# Mutating a nanobody against ClpS

The target is the bacterial ATP-dependent Clp protease adapter protein ClpS.

Target sequence: MHNEKGKNGDEYRHDAFIMPKMRSKLQKPKLYRVLLLDDDYTPMDFVIFVLKSFFKKNFEEAMHIMLSVHQNGVGECGIYNYEVAEMKIIQVRECARQNEHPLQCVMEWK

Starting nanobody, numbered sequentially along the chain: QVQLQESGGGLVQPGGSLRLSCAASGFLYGNAFMSWVRQAPGEGREWVSAINWNSGTTYYADSVKGRFTIARDNVKNTLYLLMDSLKSDDTAVYYCARIELTSSGRILRIIWGQGTQVTVSS

Predicted complex (target, then binder):
Amino acid sequence: MHNEKGKNGDEYRHDAFIMPKMRSKLQKPKLYRVLLLDDDYTPMDFVIFVLKSFFKKNFEEAMHIMLSVHQNGVGECGIYNYEVAEMKIIQVRECARQNEHPLQCVMEWK
Amino acid sequence: QVQLQESGGGLVQPGGSLRLSCAASGFLYGNAFMSWVRQAPGEGREWVSAINWNSGTTYYADSVKGRFTIARDNVKNTLYLLMDSLKSDDTAVYYCARIELTSSGRILRIIWGQGTQVTVSS
């Protein structure tokens, strides 16, 4: 059963249309924190490189985050919607793999 | 254990210059970064500049690029910060920090100095 043409139930849009839009406007967008995790092998220079390359951090920002990774085990790289956060995680994971580092990047609901 | 002592702070007029020094006592082994960090009254710490002690690669915060120069003396085990074109916004306590690294390049420990006051005022 393929619904390639139109949508069913279009005749009821006028009344129900307002109620669904009000519900959608009252909901806050879900945001995710993207985090780097500490490990025993990834060098400081690579962590800084990742932050500058994929999260647009300058030196000062990268140092703060890198030290948070060291001190707290995690460092917040940014806050994004789901799709952007997922893209960032993939970019970091692939870069770490290519450079033979076990650096992990995860996200959590804000 | 390595200890760090800053010197060279003081009162200077806008547009003036200062040279900060950070003398490291003890024997410096292994890979490390050395950095300058400043803290203005009522504010958090701001990373100003860093140098990879082994390679000599330097880093600067955007707020100081072109005005400040970080340098090292491996013989005297001394870190310098040459500050030119000083502005009132540069007023802060300036700390020296040594970030010691393992052979794999991970942070082993961070050693902080006591700080030196820089005041830029007319």

All structures and changes in binding described here come from computation, not experiment.

## I99F/L101W/S104I/R106T

The candidate I99F/L101W/S104I/R106T has weaker predicted binding than its parent, the starting nanobody. In the parent's CDR3 loop, I99 and L101 lie against target M44, S104 grazes the surface, and R106 hydrogen-bonds to the backbone of target D39. The aromatic replacements may crowd M44, and threonine is probably too short to reach D39. The candidate has no reliable bound model, so both explanations are inferences.

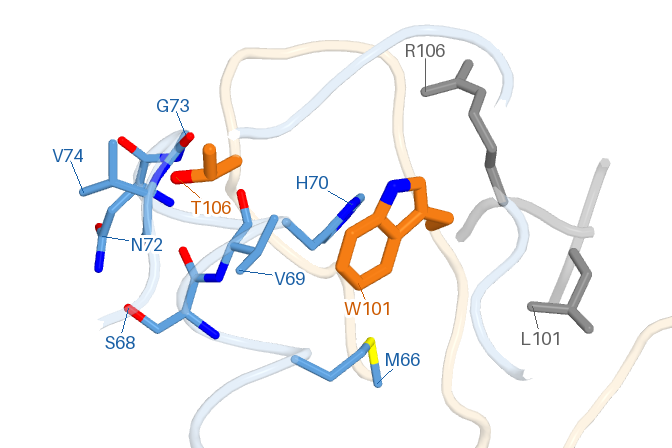
R106T and L101W near target M66, V69 and H70, with old side chains in gray, new ones in orange and target residues in blue. Here and below, any dashes link polar atoms that lie close in one sampled model; the text follows the consensus of the predictions, so the two can differ.

## G105E

G105E underperforms the parent in silico. Binder G105, in CDR3, forms a backbone-to-backbone hydrogen bond with target M44. Glycine allows two chains to approach closely and adopts conformations that other residues find costly. Although the mutant's placement is uncertain, a glutamate side chain plausibly hinders this approach.

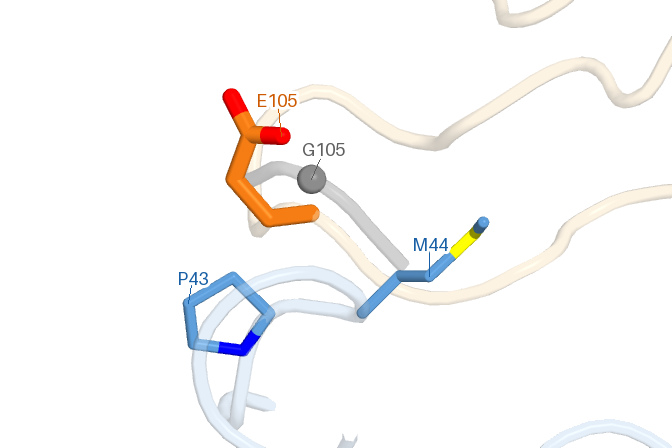
G105E beside target P43 and M44.

## N52H/R106W/I107E

Predicted binding is far weaker with N52H/R106W/I107E. Binder N52 only brushes target D45, but binder I107 sits against target M44, M66 and H70. Glutamate would bring a charge into that largely nonpolar patch, while tryptophan would replace an arginine well suited to target D39 and D40. No dependable complex emerges to show which change matters most.

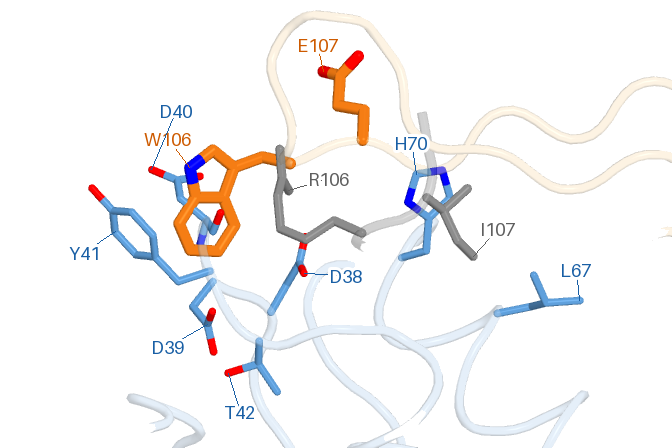
R106W and I107E with target D38 to T42, L67 and H70.

## F33L/Y59F/L101K/R106Q

F33L/Y59F/L101K/R106Q falls far below the parent in silico, and its binding geometry is unresolved. In the parent, binder F33 and L101 both touch target M44, and binder Y59 meets target F59. The mutations shrink one of the methionine's partners and charge the other. They also remove the hydroxyl at binder position 59 and the positive charge facing the target's acidic loop. Any of these could contribute.

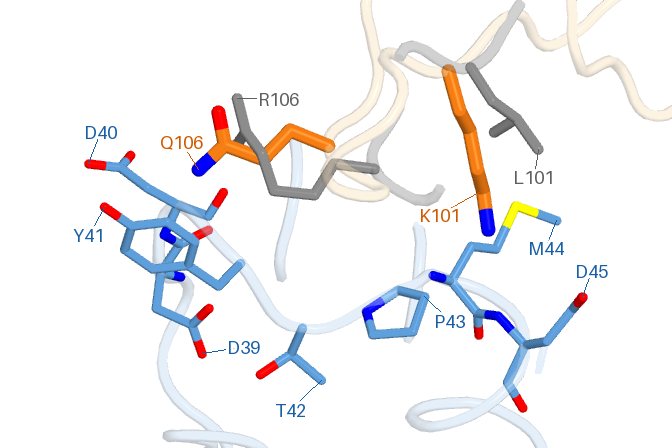
R106Q and L101K along target residues D39 to D45.

## Y59F/S104D/R106Y

With Y59F/S104D/R106Y, predicted binding is much weaker. Binder S104 and R106 both lie near target D40 and Y41. Adding aspartate and removing arginine makes this part of CDR3 more negative, probably a poor match for target D38, D39 and D40. Phenylalanine could preserve the ring contact with target F59, but the model is too uncertain to tell.

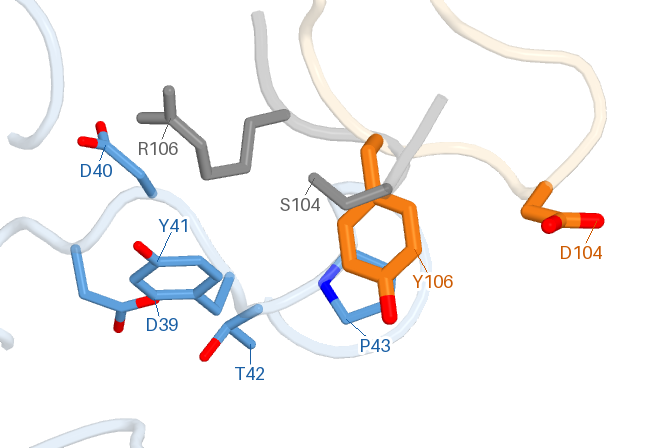
R106Y and S104D with target residues D39 to P43.

## F33T/Y59K/L101F/I107L

The combination F33T/Y59K/L101F/I107L underperforms by a wide margin in silico. Binder F33, L101 and I107 all border target M44, so its surroundings are reshaped from several sides. Y59K also removes the ring that rests on target F59. A poorer nonpolar fit is a reasonable inference, though the new contacts cannot be assigned.

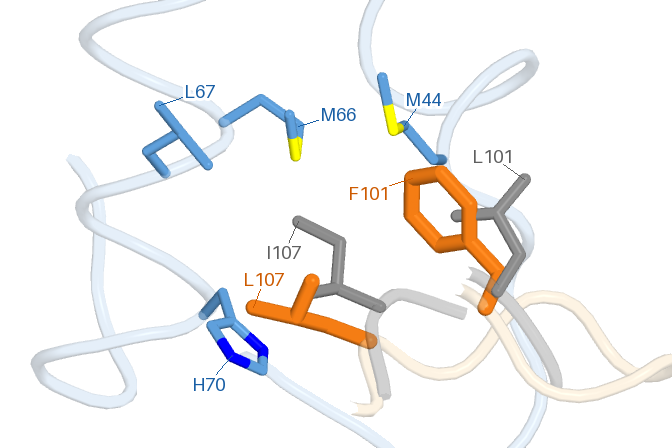
I107L and L101F with target M44, M66, L67 and H70.

## I107P

I107P makes predicted binding far stronger, and this candidate becomes the parent. The CDR3 isoleucine touches target M44, M66 and H70. Proline stays against M44 and H70 and gains a backbone hydrogen bond to H70. Farther away, binder F33 reaches target M63, and binder N52 and Y59 both hydrogen-bond to target D45. Because its ring restricts the backbone, proline may hold CDR3 in a shape that seats the whole nanobody better.

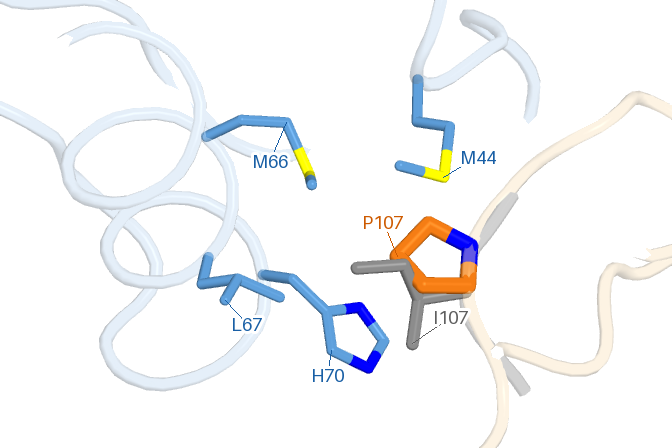
I107P among target M44, M66, L67 and H70.

## T57I/S104Y/R106K

T57I/S104Y/R106K outperforms the I107P parent in silico, and all three mutations are carried forward. At binder position 104, serine's hydrogen bond to the backbone of target Y41 gives way to tyrosine packing against that residue. Binder K106 keeps what arginine has in this parent: a salt bridge to target D38, a hydrogen bond to the D39 backbone, and contact with D39 and D40. Binder position 57 has no persistent contact before or after. The aromatic packing may explain the gain, but it is not tested alone.

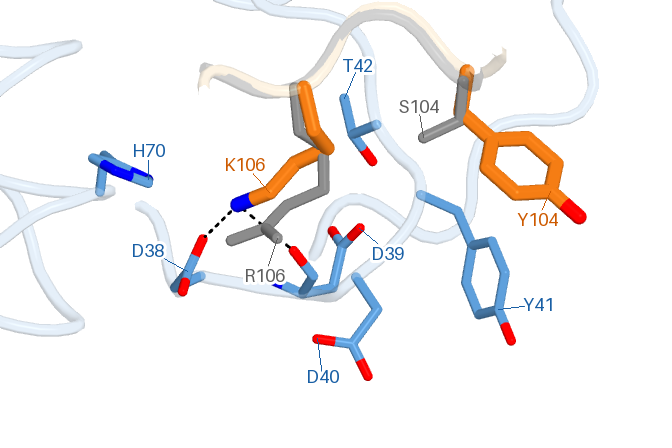
R106K and S104Y with target D38 to T42 and H70.

## F33P/N52L/Y59D

Predicted binding weakens sharply with F33P/N52L/Y59D, which yields no trustworthy bound structure. In the parent, binder F33 contacts target M44, I48, F59 and M63, while binder N52 and Y59 hydrogen-bond to target D45. Leucine's side chain cannot donate such a bond, aspartate would probably repel D45, and proline may distort CDR1.

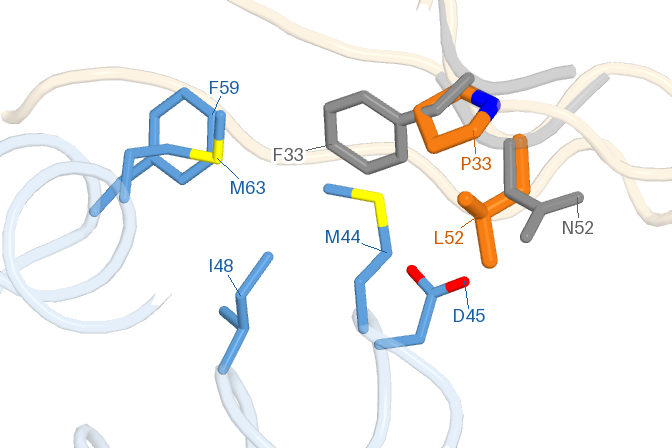
F33P and N52L facing target M44, D45, I48, F59 and M63.

## Y29S/F33M/M34E/T58I

Y29S/F33M/M34E/T58I gives stronger predicted binding and takes over as the parent. Of the four binder positions, only 33 touches the target consistently. Methionine there retains target M44 and M63 but gives up I48 and F59. The gains lie elsewhere: binder S55 hydrogen-bonds to target D45, binder I57 settles against the same aspartate, and framework R45 makes a backbone hydrogen bond to target H64. This suggests a small adjustment in how the nanobody sits, which cannot be credited to any one mutation.

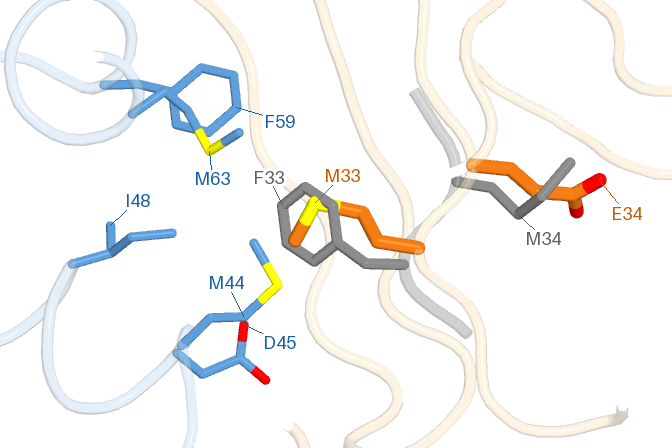
F33M and M34E with target M44, D45, I48, F59 and M63.

## N52Y/G105K/K106N

In silico, N52Y/G105K/K106N performs far worse than the parent. Each replaced residue makes a polar link: N52 to target D45, G105 to the backbone of target M44, and K106 to target D38 and D39. Asparagine cannot form the salt bridge, and the larger residues at 52 and 105 may not fit, although no firm model of the complex is available.

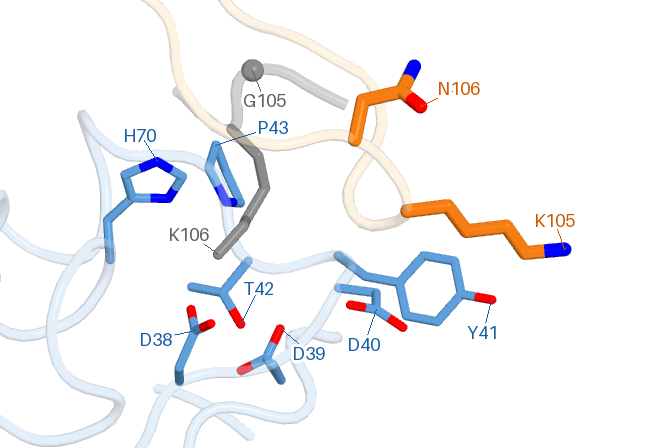
K106N and G105K with target D38 to P43 and H70.

## A50M/Y104R/G105I/L108F

Binding is predicted to be much weaker for A50M/Y104R/G105I/L108F. Binder A50 lies against target F59, and binder G105 bonds to the target backbone, so both may have little room to grow. Arginine also replaces the ring that meets target Y41, whereas binder L108 only skims target H70 to begin with. Crowding remains a conjecture, since the candidate cannot be placed reliably.

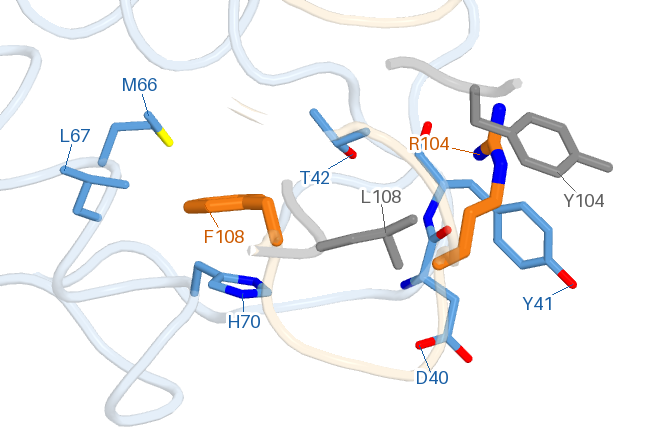
L108F and Y104R with target D40, Y41, M66, L67 and H70.

## S55L/Y59S/Y104E

S55L/Y59S/Y104E heavily underperforms in silico and has no well-defined binding mode. Binder S55 and Y59 both hydrogen-bond to target D45, and the tyrosine also lies against target I48 and F59. Leucine lacks a hydroxyl, and serine at 59 offers one on what is probably too short a side chain. Y104E exchanges the aromatic partner of target Y41 for a negative charge near the acidic loop.

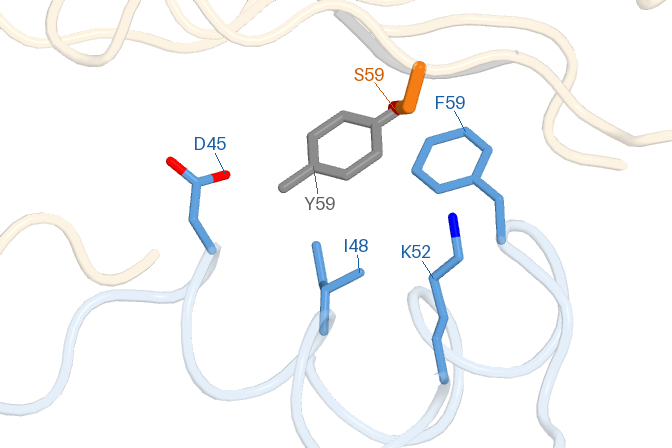
Y59S with target D45, I48, K52 and F59.

## K106L

K106L alone makes predicted binding far weaker. Leucine still touches target D40, but the salt bridge to target D38 and the hydrogen bond to the D39 backbone disappear. Binder P107 also loses contact with target M44, and binder K65 comes near the like-charged target K52. The lysine's charged tip appears to anchor CDR3 on the acidic loop in a way that hydrocarbon alone cannot.

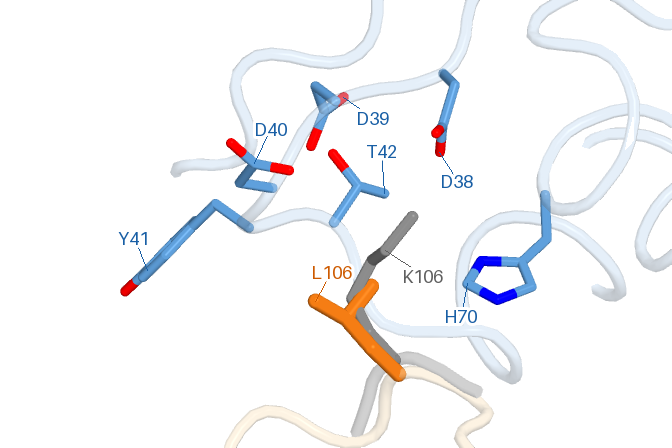
K106L with target D38 to T42 and H70.

## L101I/G105N/L108P

The candidate L101I/G105N/L108P underperforms in silico. It gains packing: binder I101 touches target H70 as well as M44, and binder P108 meets target H70 and Q71. However, binder N105 lacks glycine's backbone bond to target M44, binder R45 loses its bond to target H64, and binder Y104 leaves target Y41. The added packing seems not to compensate for these losses.

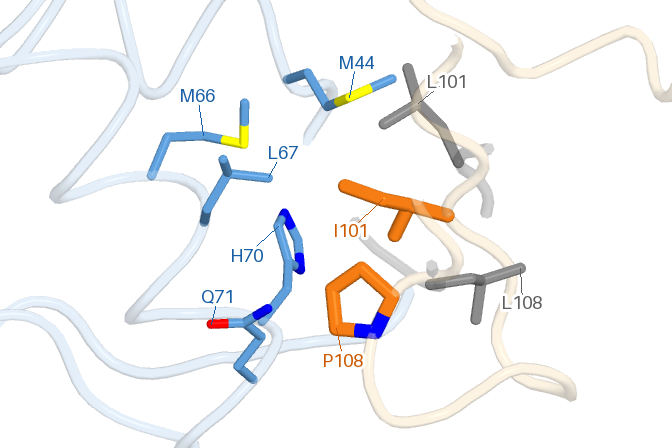
L101I and L108P with target M44, M66, L67, H70 and Q71.

## I57H/Y104M/L108S

Predicted binding is weaker for I57H/Y104M/L108S. Each binder position keeps its partner: H57 touches target D45, M104 touches target Y41, and S108 remains at the fringe of target H70. The contacts therefore do not explain the result, though a flexible methionine may suit Y41 less well than an aromatic ring does.

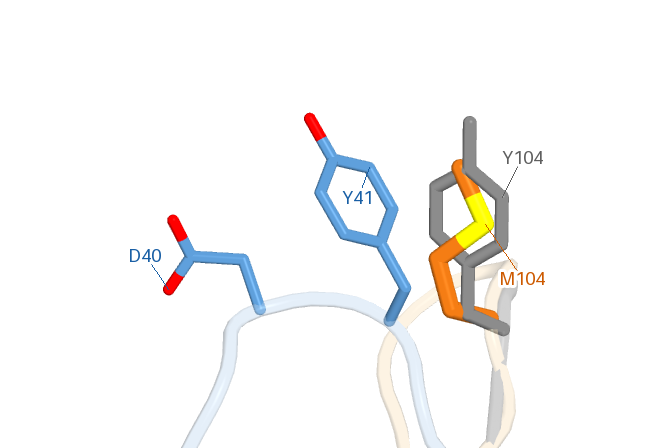
Y104M beside target D40 and Y41.

## P107S

P107S weakens predicted binding. In this parent, proline lies against target M44, M66 and H70 and makes a backbone hydrogen bond to H70, whereas serine holds no lasting contact. Binder L108 now meets target L67 and H70, but the backbone bonds of binder G105 and R45 are lost, along with the contact between binder Y104 and target Y41. These scattered losses support the idea that proline organizes the loop.

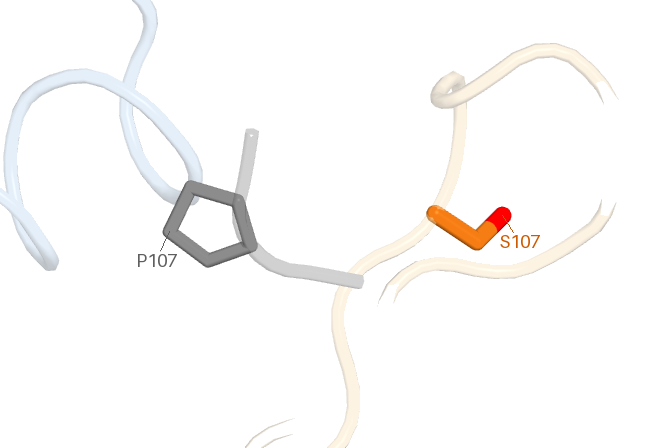
Close-up of P107S in the binder.

## The resulting nanobody

The best design is the last parent, which combines I107P, T57I/S104Y/R106K and Y29S/F33M/M34E/T58I. Its predicted binding is far stronger than that of the starting nanobody, and its interface is modelled with confidence.

Final sequence: QVQLQESGGGLVQPGGSLRLSCAASGFLSGNAMESWVRQAPGEGREWVSAINWNSGIIYYADSVKGRFTIARDNVKNTLYLLMDSLKSDDTAVYYCARIELTSYGKPLRIIWGQGTQVTVSS

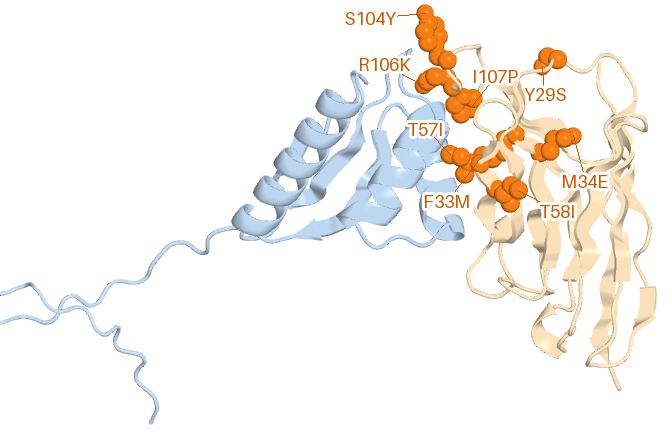
The final complex, with ClpS in pale blue, the nanobody in pale orange and side chains that differ from the start as orange spheres.

## What ClpS wants from a binder

The predictions favor glycine, a positive side chain and proline at binder positions 105 to 107, and single mutations support each choice. G105 pairs with the backbone of target M44, lysine or arginine at 106 engages target D38 and D39, and P107 fits against target M44, M66 and H70.

The other preferences are less certain because they rest on combined mutations and modelled contacts. Target M44 is best served by nonpolar side chains at binder positions 33, 99 and 101, target D45 by the hydrogen-bond donors N52, S55 and Y59, and target Y41 by tyrosine at 104. Binder A50 and the unmutated framework W47 cover target F59, with W47 extending over target M63, H64 and L67.

The predictions disfavor replacing binder G105 or P107 and removing the charge at 106. They also argue, more tentatively, against adding acids near target D38 to D40, placing charges against target M44, and stripping donors from around target D45.